# Designing a minibinder for a helix-turn-helix regulator

The target is a helix-turn-helix transcriptional regulator from Eubacteriales.

Target sequence: MGKELQKRKERRGNTLHVDVNRLKGKTVERGMTGEEMAKELGISQSTYYRKLGSGGVTFTLAQTFKIADILNLSESERIAIFFAD

Starting binder: SEEEEEEEDLEVAQELLRILLAYSLSLLAKNPSISQKDAVKAAIKEMRKFIKKKLKGDKKKYRRFKRRIKKLDKALEKSLDLDNPEIIEALMQ

Predicted structure:
């Protein structure tokens, strides 16, 4: 949980989060829906969208690696999506 | 001040998280046969190198982050499938 990060956001500006728009774009490019992504991750659709709405920082390492595999992300795409400022 | 120290610690923790994710994701993309756990262990080695350089001259902060990385490493060893949120949370506490 990123509660300490929330405590600091007003003084720091950007917190660590996923580029959700780029992730959504890649999802569409692969012909997948958010429901299908959630199914592949073994979580509910509401949980998936909640994690996206939180900036993606609540994805576990397993979920992050699985997303990269599902979408067949290149090395550069993995960096661009999962290290958004 | 204590607030400034917490802000600096948060920045170091964020850089460590970037190293963890960037290095492990890059290794998995380049070497599809490496296990996820081994990719994360390699990233941990890079995290340790980072704090040795970044926190040179700040012995107290270095020991604090060395301990956080040790907690992360232990949480990784307990995890069967990297689904344990404690792995990432170790860097923030």
């Amino acid at each position: 949980m990123g509660k300490e990060l929330q405590k600091r956001k007003e003084r720091r500006g950007n917190t660590l989060h996923v580029d959700v728009n780029r992730l959504k774009g890649k999802t569409v490019e692969r012909g997948m829906t958010g429901e299908e992504m959630a199914k592949e991750l073994g979580i509910s659709q509401s949980t998936y969208y909640r994690k996206l709405g939180s900036g993606g920082v609540t994805f576990t390492l397993a979920q992050t690696f699985k997303i990269a595999d599902i979408l067949n992300l290149s090395e550069s795409e993995r960096i661009a999506i999962f290290f958004a400022d | 001040s204590e607030e400034e120290e917490e802000e600096e610690d948060l920045e170091v923790a964020q850089e460590l998280l970037r190293i963890l994710l960037a290095y492990s994701l890059s290794l998995l993309a380049k070497n599809p046969s490496i296990s996820q756990k081994d990719a994360v262990k390699a990233a941990i080695k890079e995290m340790r190198k980072f704090i040795k350089k970044k926190l040179k001259g700040d012995k107290k902060k270095y020991r604090r982050f060395k301990r956080r990385i040790k907690k992360l490493d232990k949480a990784l060893e307990k995890s069967l499938d990297l689904d344990n949120p404690e792995i990432i949370e170790a860097l923030m506490q």

Every structure here is modeled, and every verdict on binding is a prediction drawn from those models, not a measurement.

## Alanine 29 to lysine

Ala29, in the binder's first helix, rests against target Glu75 and Arg78. How would predicted binding shift with lysine here?

Result: It would likely weaken. The model finds no reliable placement for the binder. Lysine could pair with Glu75, but its length and a charge like that of Arg78 may count against it.

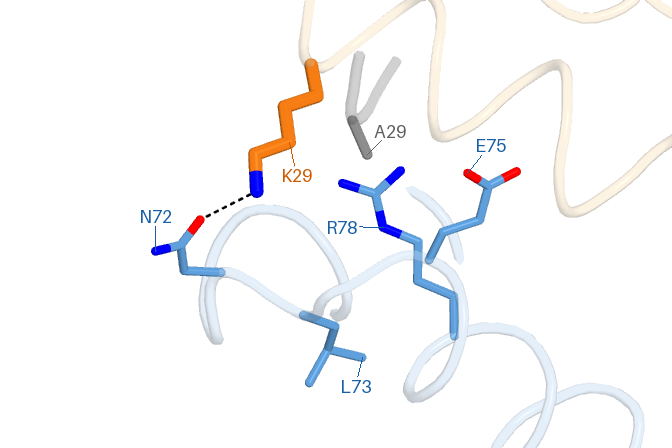
Alanine 29 to lysine near target Glu75 and Arg78, with the old side chain gray, the new one orange and target residues blue. Each close-up shows one of several predicted models, with close polar atoms joined by dashes; the description keeps to bonds found in a majority of the models.

## Glutamate 6 to leucine, valine 40 to isoleucine

Binder Glu6 has no lasting contact, while Val40, in the second helix, touches target Leu61 and Phe65. Is predicted binding lost with these swaps?

Result: Yes, it declines, and the docking becomes uncertain. Isoleucine's extra carbon may crowd the hydrophobic patch, though either swap could be responsible.

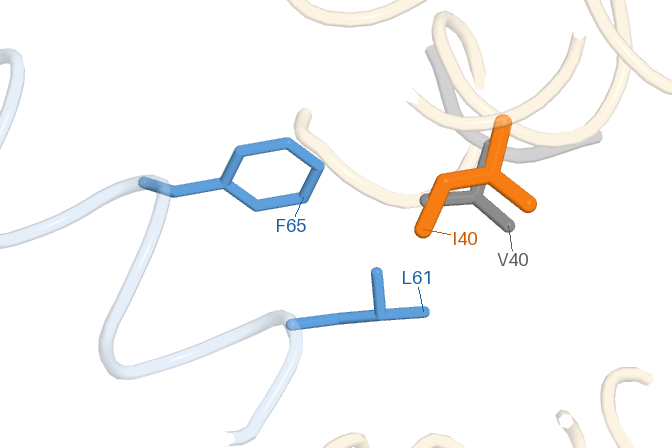
Valine 40 to isoleucine beside target Leu61 and Phe65.

## Leucine 10 to alanine, arginine 18 to alanine

In the first helix, Leu10 grazes target Arg12. Arg18 lies against target Leu16 and Phe83 and forms a salt bridge with Asp85. Is trimming both to alanine bad news for predicted binding?

Result: No, neither good nor bad. Ala10 makes no consistent contact and Ala18 keeps only Phe83, so the salt bridge appears dispensable. The starting design remains the baseline.

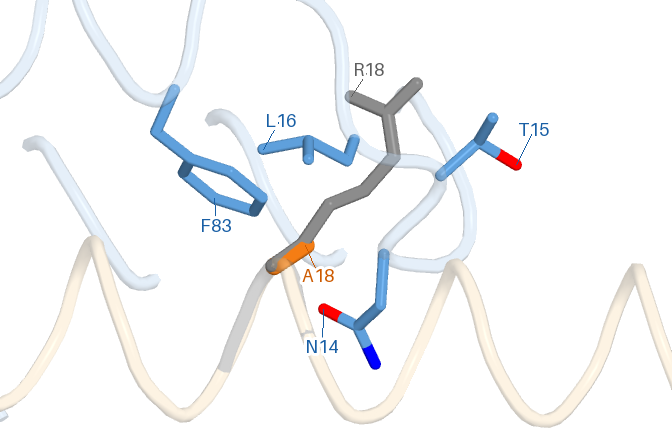
Arginine 18 to alanine near target Leu16 and Phe83, with the old binder overlaid on the new pose.

## Glutamine 36 to glutamate

Gln36, in the binder's second helix, leans on target Phe65. Does the glutamate variant lose predicted affinity?

Result: No, affinity is expected to hold. The similarly shaped glutamate still reaches Phe65. Its charge sits near target Asp69, but any repulsion seems mild. The swap is not kept.

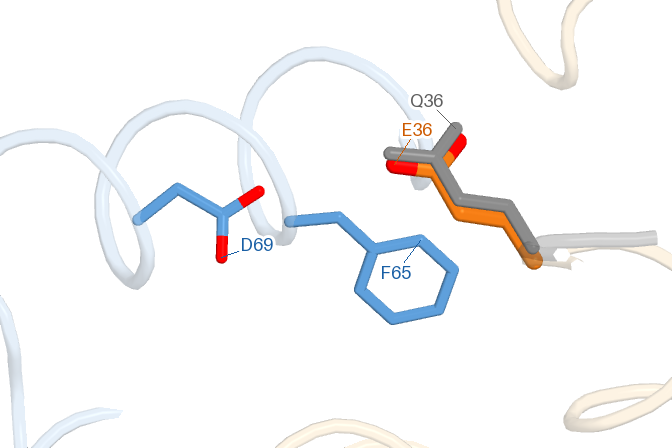
Glutamine 36 to glutamate with target Phe65 and Asp69.

## Serine 24 to alanine, glutamine 36 to threonine

Binder Ser24 and Gln36 meet target Phe65 from neighboring helices. Does this pair of swaps strengthen predicted binding?

Result: No, it gets weaker, with no dependable bound arrangement. Short, branched threonine may miss a ring that glutamine and glutamate both reach, but losing the serine hydroxyl could also matter.

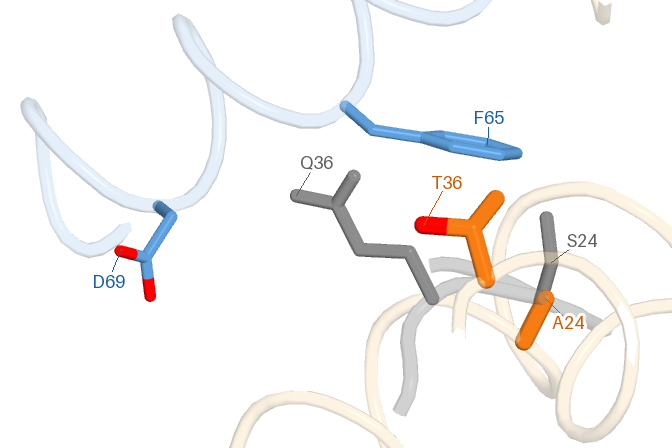
Serine 24 to alanine and glutamine 36 to threonine around target Phe65 and Asp69.

## Leucine 82 to aspartate

Leu82, in the loop before the binder's fourth helix, covers target Leu61, Ala62 and Phe65, and its backbone hydrogen-bonds to that of Ala62. How would predicted binding shift with aspartate here?

Result: It would probably strengthen greatly, and this variant becomes the baseline. The binder repositions. Asp82 and Leu80 now make backbone hydrogen bonds with target Leu61, and the Leu76 and Leu80 side chains settle against it. Binder Val40 and Ile88 leave Leu61, and Asp83 loses a hydrogen bond to target Thr60.

Why would giving up a hydrophobic contact help? Aspartate prefers water to a greasy patch, so it plausibly steers the loop into an arrangement where other leucines fit better.

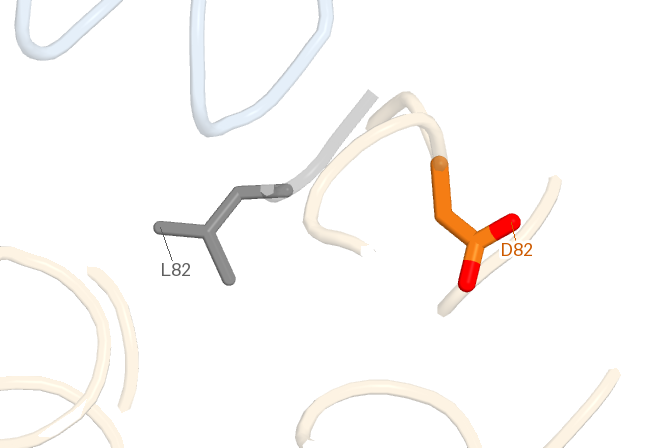
Leucine 82 to aspartate, with the old binder overlaid on the new pose and no target residue near enough to draw.

## Glutamate 3 to tyrosine, leucine 25 to aspartate

Binder Glu3 has no regular partner. Leu25, farther along the first helix, nestles among target Phe65, Arg78 and Phe82. Is predicted binding lost with these swaps?

Result: Yes, it declines sharply, and no convincing complex emerges. Position 25 is the likelier cause, since burying a charge between aromatic rings is costly even with an arginine nearby.

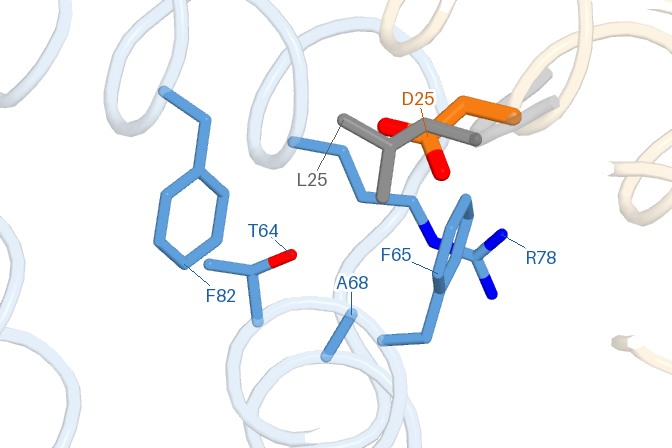
Leucine 25 to aspartate among target Phe65, Arg78 and Phe82.

## Glutamine 14 to asparagine, leucine 80 to tyrosine

Gln14, in the first helix, touches target Thr15. Loop residue Leu80 covers target Leu61, Ala62 and Phe65, with backbone hydrogen bonds to Leu61 and Ala62. Are these swaps bad news for predicted binding?

Result: Yes, very bad news. The model cannot seat the binder with any certainty. Tyrosine may be too bulky for the loop's close approach, although the shorter asparagine could contribute.

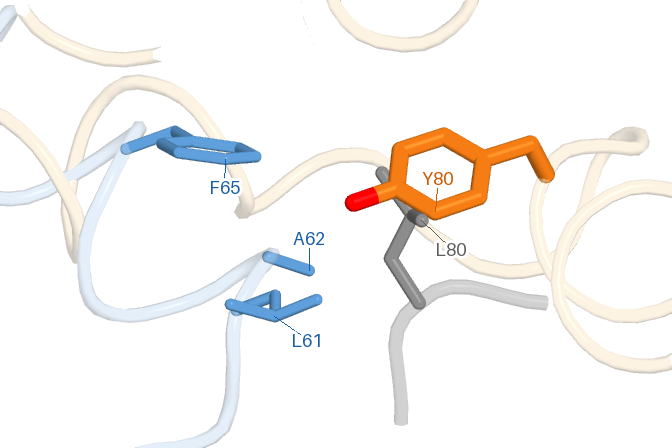
Leucine 80 to tyrosine near target Leu61, Ala62 and Phe65, with the variant overlaid on the earlier design's pose.

## Leucine 80 to tyrosine, proline 85 to arginine

Binder Leu80 sits as just described, and Pro85, in the fourth helix, brushes target Val57. Does this variant lose predicted affinity?

Result: Yes, the computed loss is large. Tyr80 touches the same target residues but lacks the backbone hydrogen bonds. Arg85 finds no stable partner, while binder Leu21 picks up target Phe83. Both Tyr80 variants fare badly, which suggests the ring disturbs the backbone pairing, though neither tests it alone.

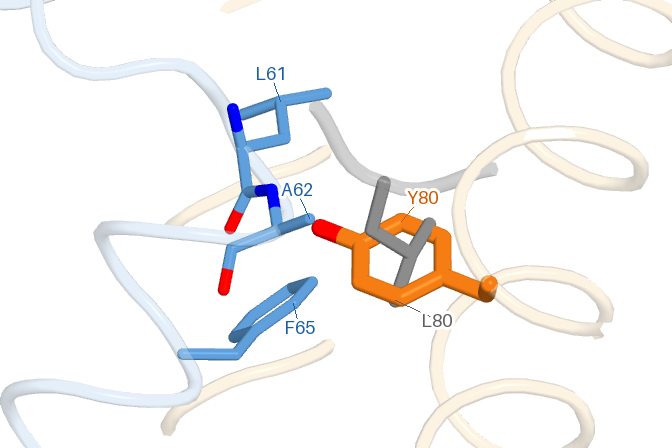
Leucine 80 to tyrosine at target Leu61, Ala62 and Phe65, with the old binder overlaid on the new pose.

## Aspartate 83 to glutamine

Asp83, in the same binder loop, rests on target Thr58. Does glutamine strengthen predicted binding?

Result: No, it gets weaker. Gln83 keeps the contact and even adds a hydrogen bond to the Thr58 backbone, so the contacts do not explain the decline. Aspartate often stabilizes the start of a helix, and may do so here.

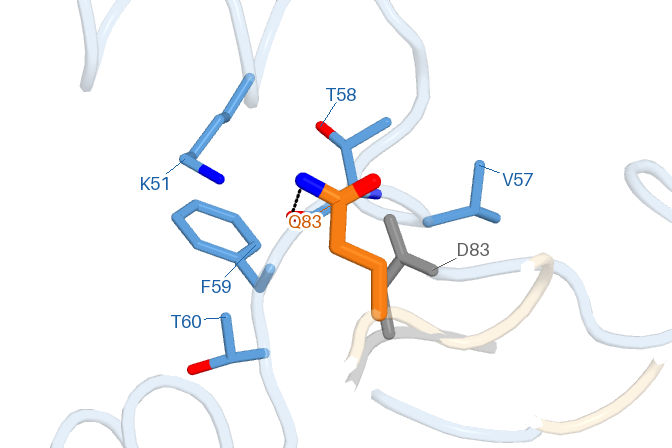
Aspartate 83 to glutamine near target Val57, Thr58 and Thr60.

## Alanine 22 to lysine, isoleucine 88 to phenylalanine

Ala22, in the first helix, touches target Phe83, while Ile88, in the fourth, has no persistent contact. How would predicted binding shift with both swaps?

Result: It would probably not shift, and neither is kept. Lys22 reaches target Ile79 as well as Phe83, Phe88 meets target Arg12, and binder Pro85 settles on target Val57. These additions may be too peripheral to matter.

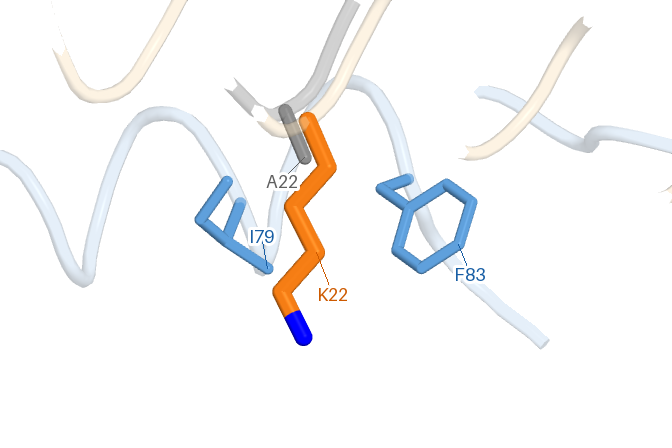
Alanine 22 to lysine beside target Ile79 and Phe83.

## Leucine 10 to isoleucine, arginine 18 to histidine

In this baseline, binder Leu10 lies against target Arg12, and Arg18 against target Phe83. Is predicted binding lost with these swaps?

Result: No, it's preserved, and the baseline stays. Ile10 lets go of Arg12, while His18 retains Phe83. Position 18 seems permissive, since arginine, alanine and histidine all touch that ring.

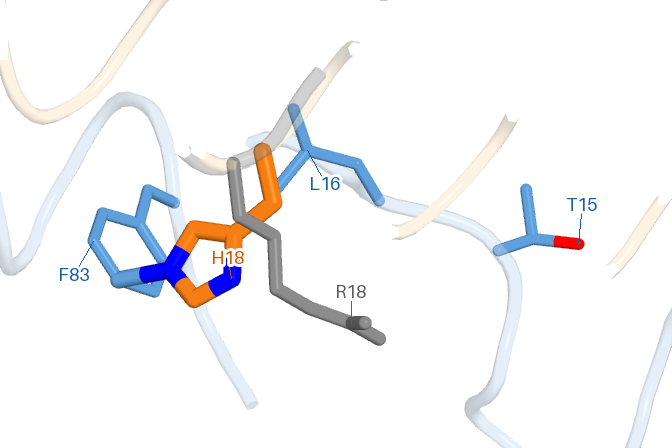
Arginine 18 to histidine near target Leu16 and Phe83.

## Lysine 30 to arginine, asparagine 84 to tyrosine

Binder Lys30, in the first helix, forms a salt bridge with target Glu75. Asn84, opening the fourth helix, only skims target Leu16, Val57 and Phe59. Are these swaps bad news for predicted binding?

Result: No, they're good news, and both enter the baseline. Arg30 keeps the salt bridge. Tyr84 lies against target Val18 and Val57, pairs its backbone with that of Val57, and hydrogen-bonds to the backbone of target Phe82. Binder Pro85 also closes onto Val57. Tyrosine, offering a hydrophobic ring with a polar tip, is the likelier source of the gain, but the swaps are not tested separately.

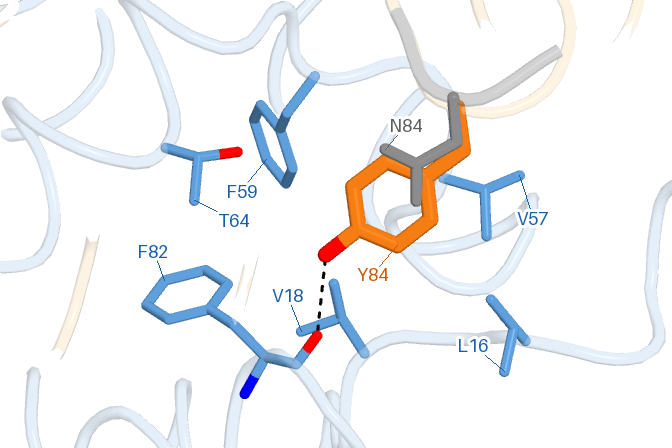
Asparagine 84 to tyrosine among target Val18, Val57 and Phe82.

## Leucine 25 to isoleucine, alanine 29 to leucine

Binder Leu25 contacts target Phe65, Arg78 and Phe82, and Ala29, a turn away, meets Glu75 and Arg78. Does this variant lose predicted affinity?

Result: Yes, a great deal. Ile25 trades target Phe82 for Phe83, while Leu29 keeps alanine's partners. Binder Ser26 and Arg30 no longer press against target Glu75, and Leu80 loses its backbone bond to target Leu61. New salt bridges from binder Glu3 and Glu6 to target Arg8 do not compensate. Altered branching or added bulk may be nudging the helix out of place.

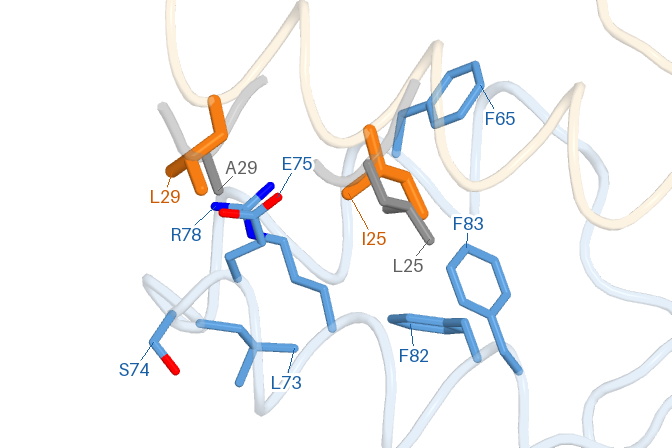
Leucine 25 to isoleucine and alanine 29 to leucine near target Phe65, Glu75, Arg78 and Phe82.

## Alanine 29 to lysine, on the current baseline

Binder Ala29 still faces target Glu75 and Arg78, now with Arg30 as its neighbor. Does lysine strengthen predicted binding in this setting?

Result: No, it gets much weaker, and the binder's placement is again unresolved. Together with the Leu29 variant, this suggests the position has room only for something small.

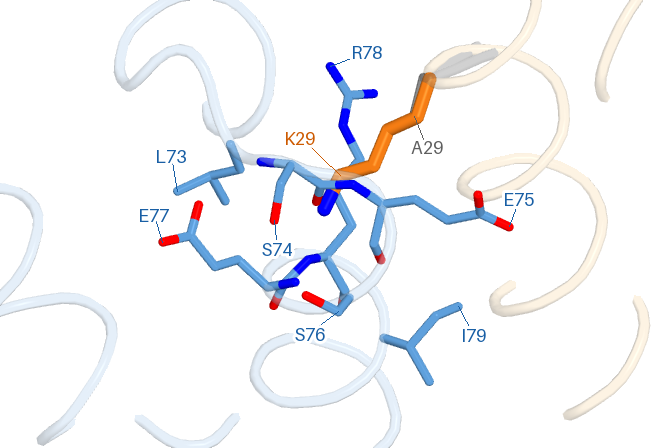
Alanine 29 to lysine near target Glu75 and Arg78, with the variant overlaid on the earlier design's pose.

## Glutamate 6 to arginine, arginine 30 to glutamine

Binder Glu6 has no fixed partner, while Arg30 forms a salt bridge with target Glu75. How would predicted binding shift with these swaps?

Result: It would probably not shift, so the baseline stands. Arg6 stays unengaged, and Gln30 touches and hydrogen-bonds to Glu75. A neutral donor seems able to replace the charge.

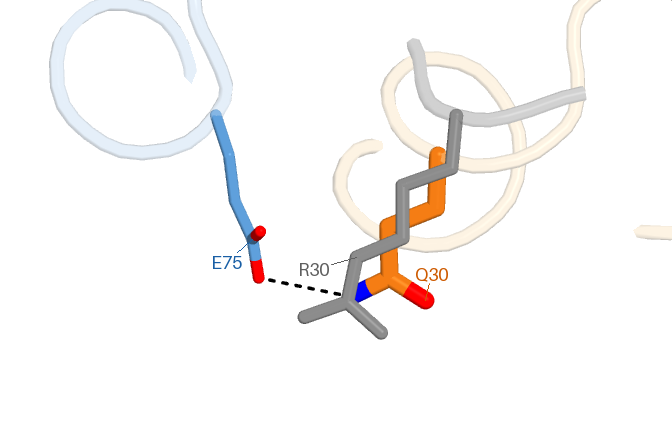
Arginine 30 to glutamine facing target Glu75.

## Serine 33 to glycine

Ser33 lies in the loop after the binder's first helix, without sustained target contact. Is predicted binding lost with glycine?

Result: No, it's preserved, as might be expected away from the interface. Gly33 is likewise unengaged. Binder Glu7 gains a salt bridge with target Arg12 to no evident benefit, and the swap is set aside.

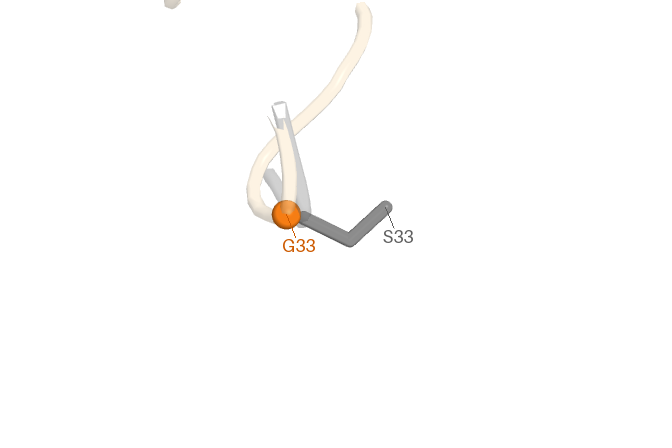
Serine 33 to glycine, with no target residue near enough to draw.

## Aspartate 81 to leucine

Asp81, between binder Leu80 and Asp82, makes only glancing contact with target Thr60. Is leucine bad news for predicted binding?

Result: No, neither good nor bad. Leu81 is just as loosely engaged, so it probably buries little surface. The baseline keeps aspartate.

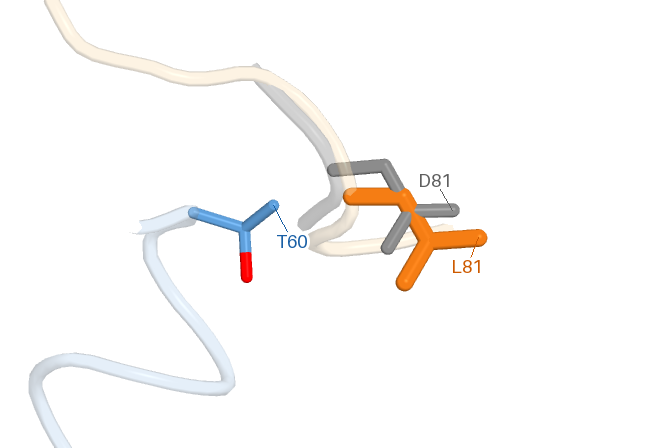
Aspartate 81 to leucine near target Thr60.

## Leucine 10 to tyrosine

Binder Leu10 has no consistent contact in this baseline. Does the tyrosine variant lose predicted affinity?

Result: No, affinity is expected to hold, and the baseline is unchanged. Tyr10 meets target Arg12 and hydrogen-bonds to Thr15, while binder Glu6 pairs with target Arg8. Contacts at this end of the helix again seem to count for little.

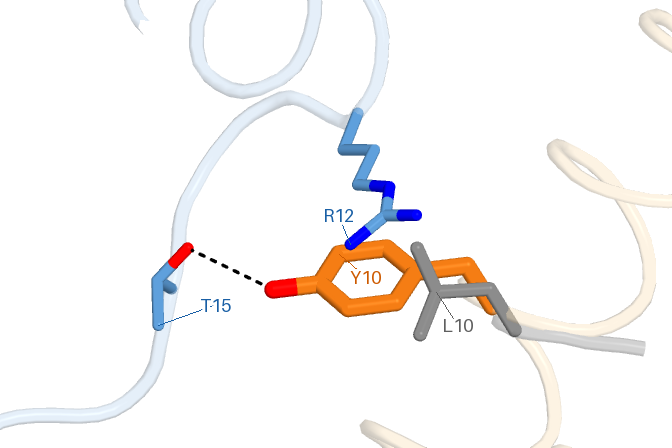
Leucine 10 to tyrosine beside target Arg12 and Thr15.

## What this target wants from a binder

The best design carries leucine 82 to aspartate, lysine 30 to arginine and asparagine 84 to tyrosine. It is predicted to bind far better than the start, with a confidently modeled interface.

Final binder: SEEEEEEEDLEVAQELLRILLAYSLSLLARNPSISQKDAVKAAIKEMRKFIKKKLKGDKKKYRRFKRRIKKLDKALEKSLDDDYPEIIEALMQ

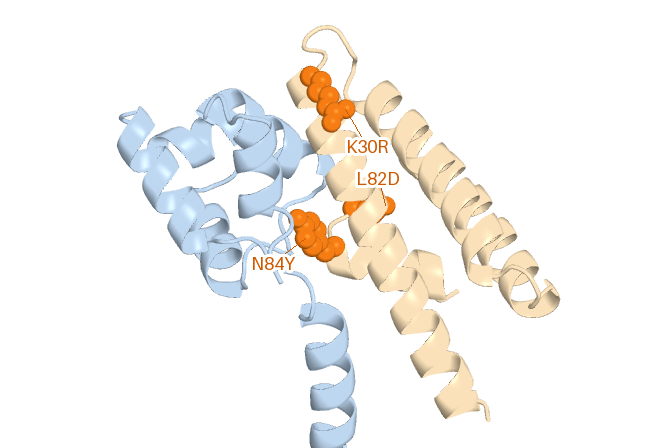
The final complex, with the target pale blue, the binder pale orange and side chains that differ from the start as orange spheres.

The predictions favor closely fitted hydrophobic cover for target Leu61, Phe65 and Phe82, supplied largely by binder Leu25, Leu76 and Leu80, with Ser24, Leu28, Gln36 and Val40 also meeting Phe65. They favor a loop whose backbone pairs with target Leu61 and Ala62, with aspartate at binder positions 82 and 83. Tyr84, reaching toward target Val18 and Val57, appears useful too. Near target Glu75 and Arg78, they favor a small residue at binder position 29 and a hydrogen-bond donor, charged or neutral, at 30.

They argue against lysine at 29 and glutamine at 83 and, from paired swaps only, against charge or altered branching at 25 and tyrosine at 80. Binder positions 10, 18, 33 and 81 tolerate the changes tried, and extra contacts with target Arg8 and Arg12 bring no predicted gain.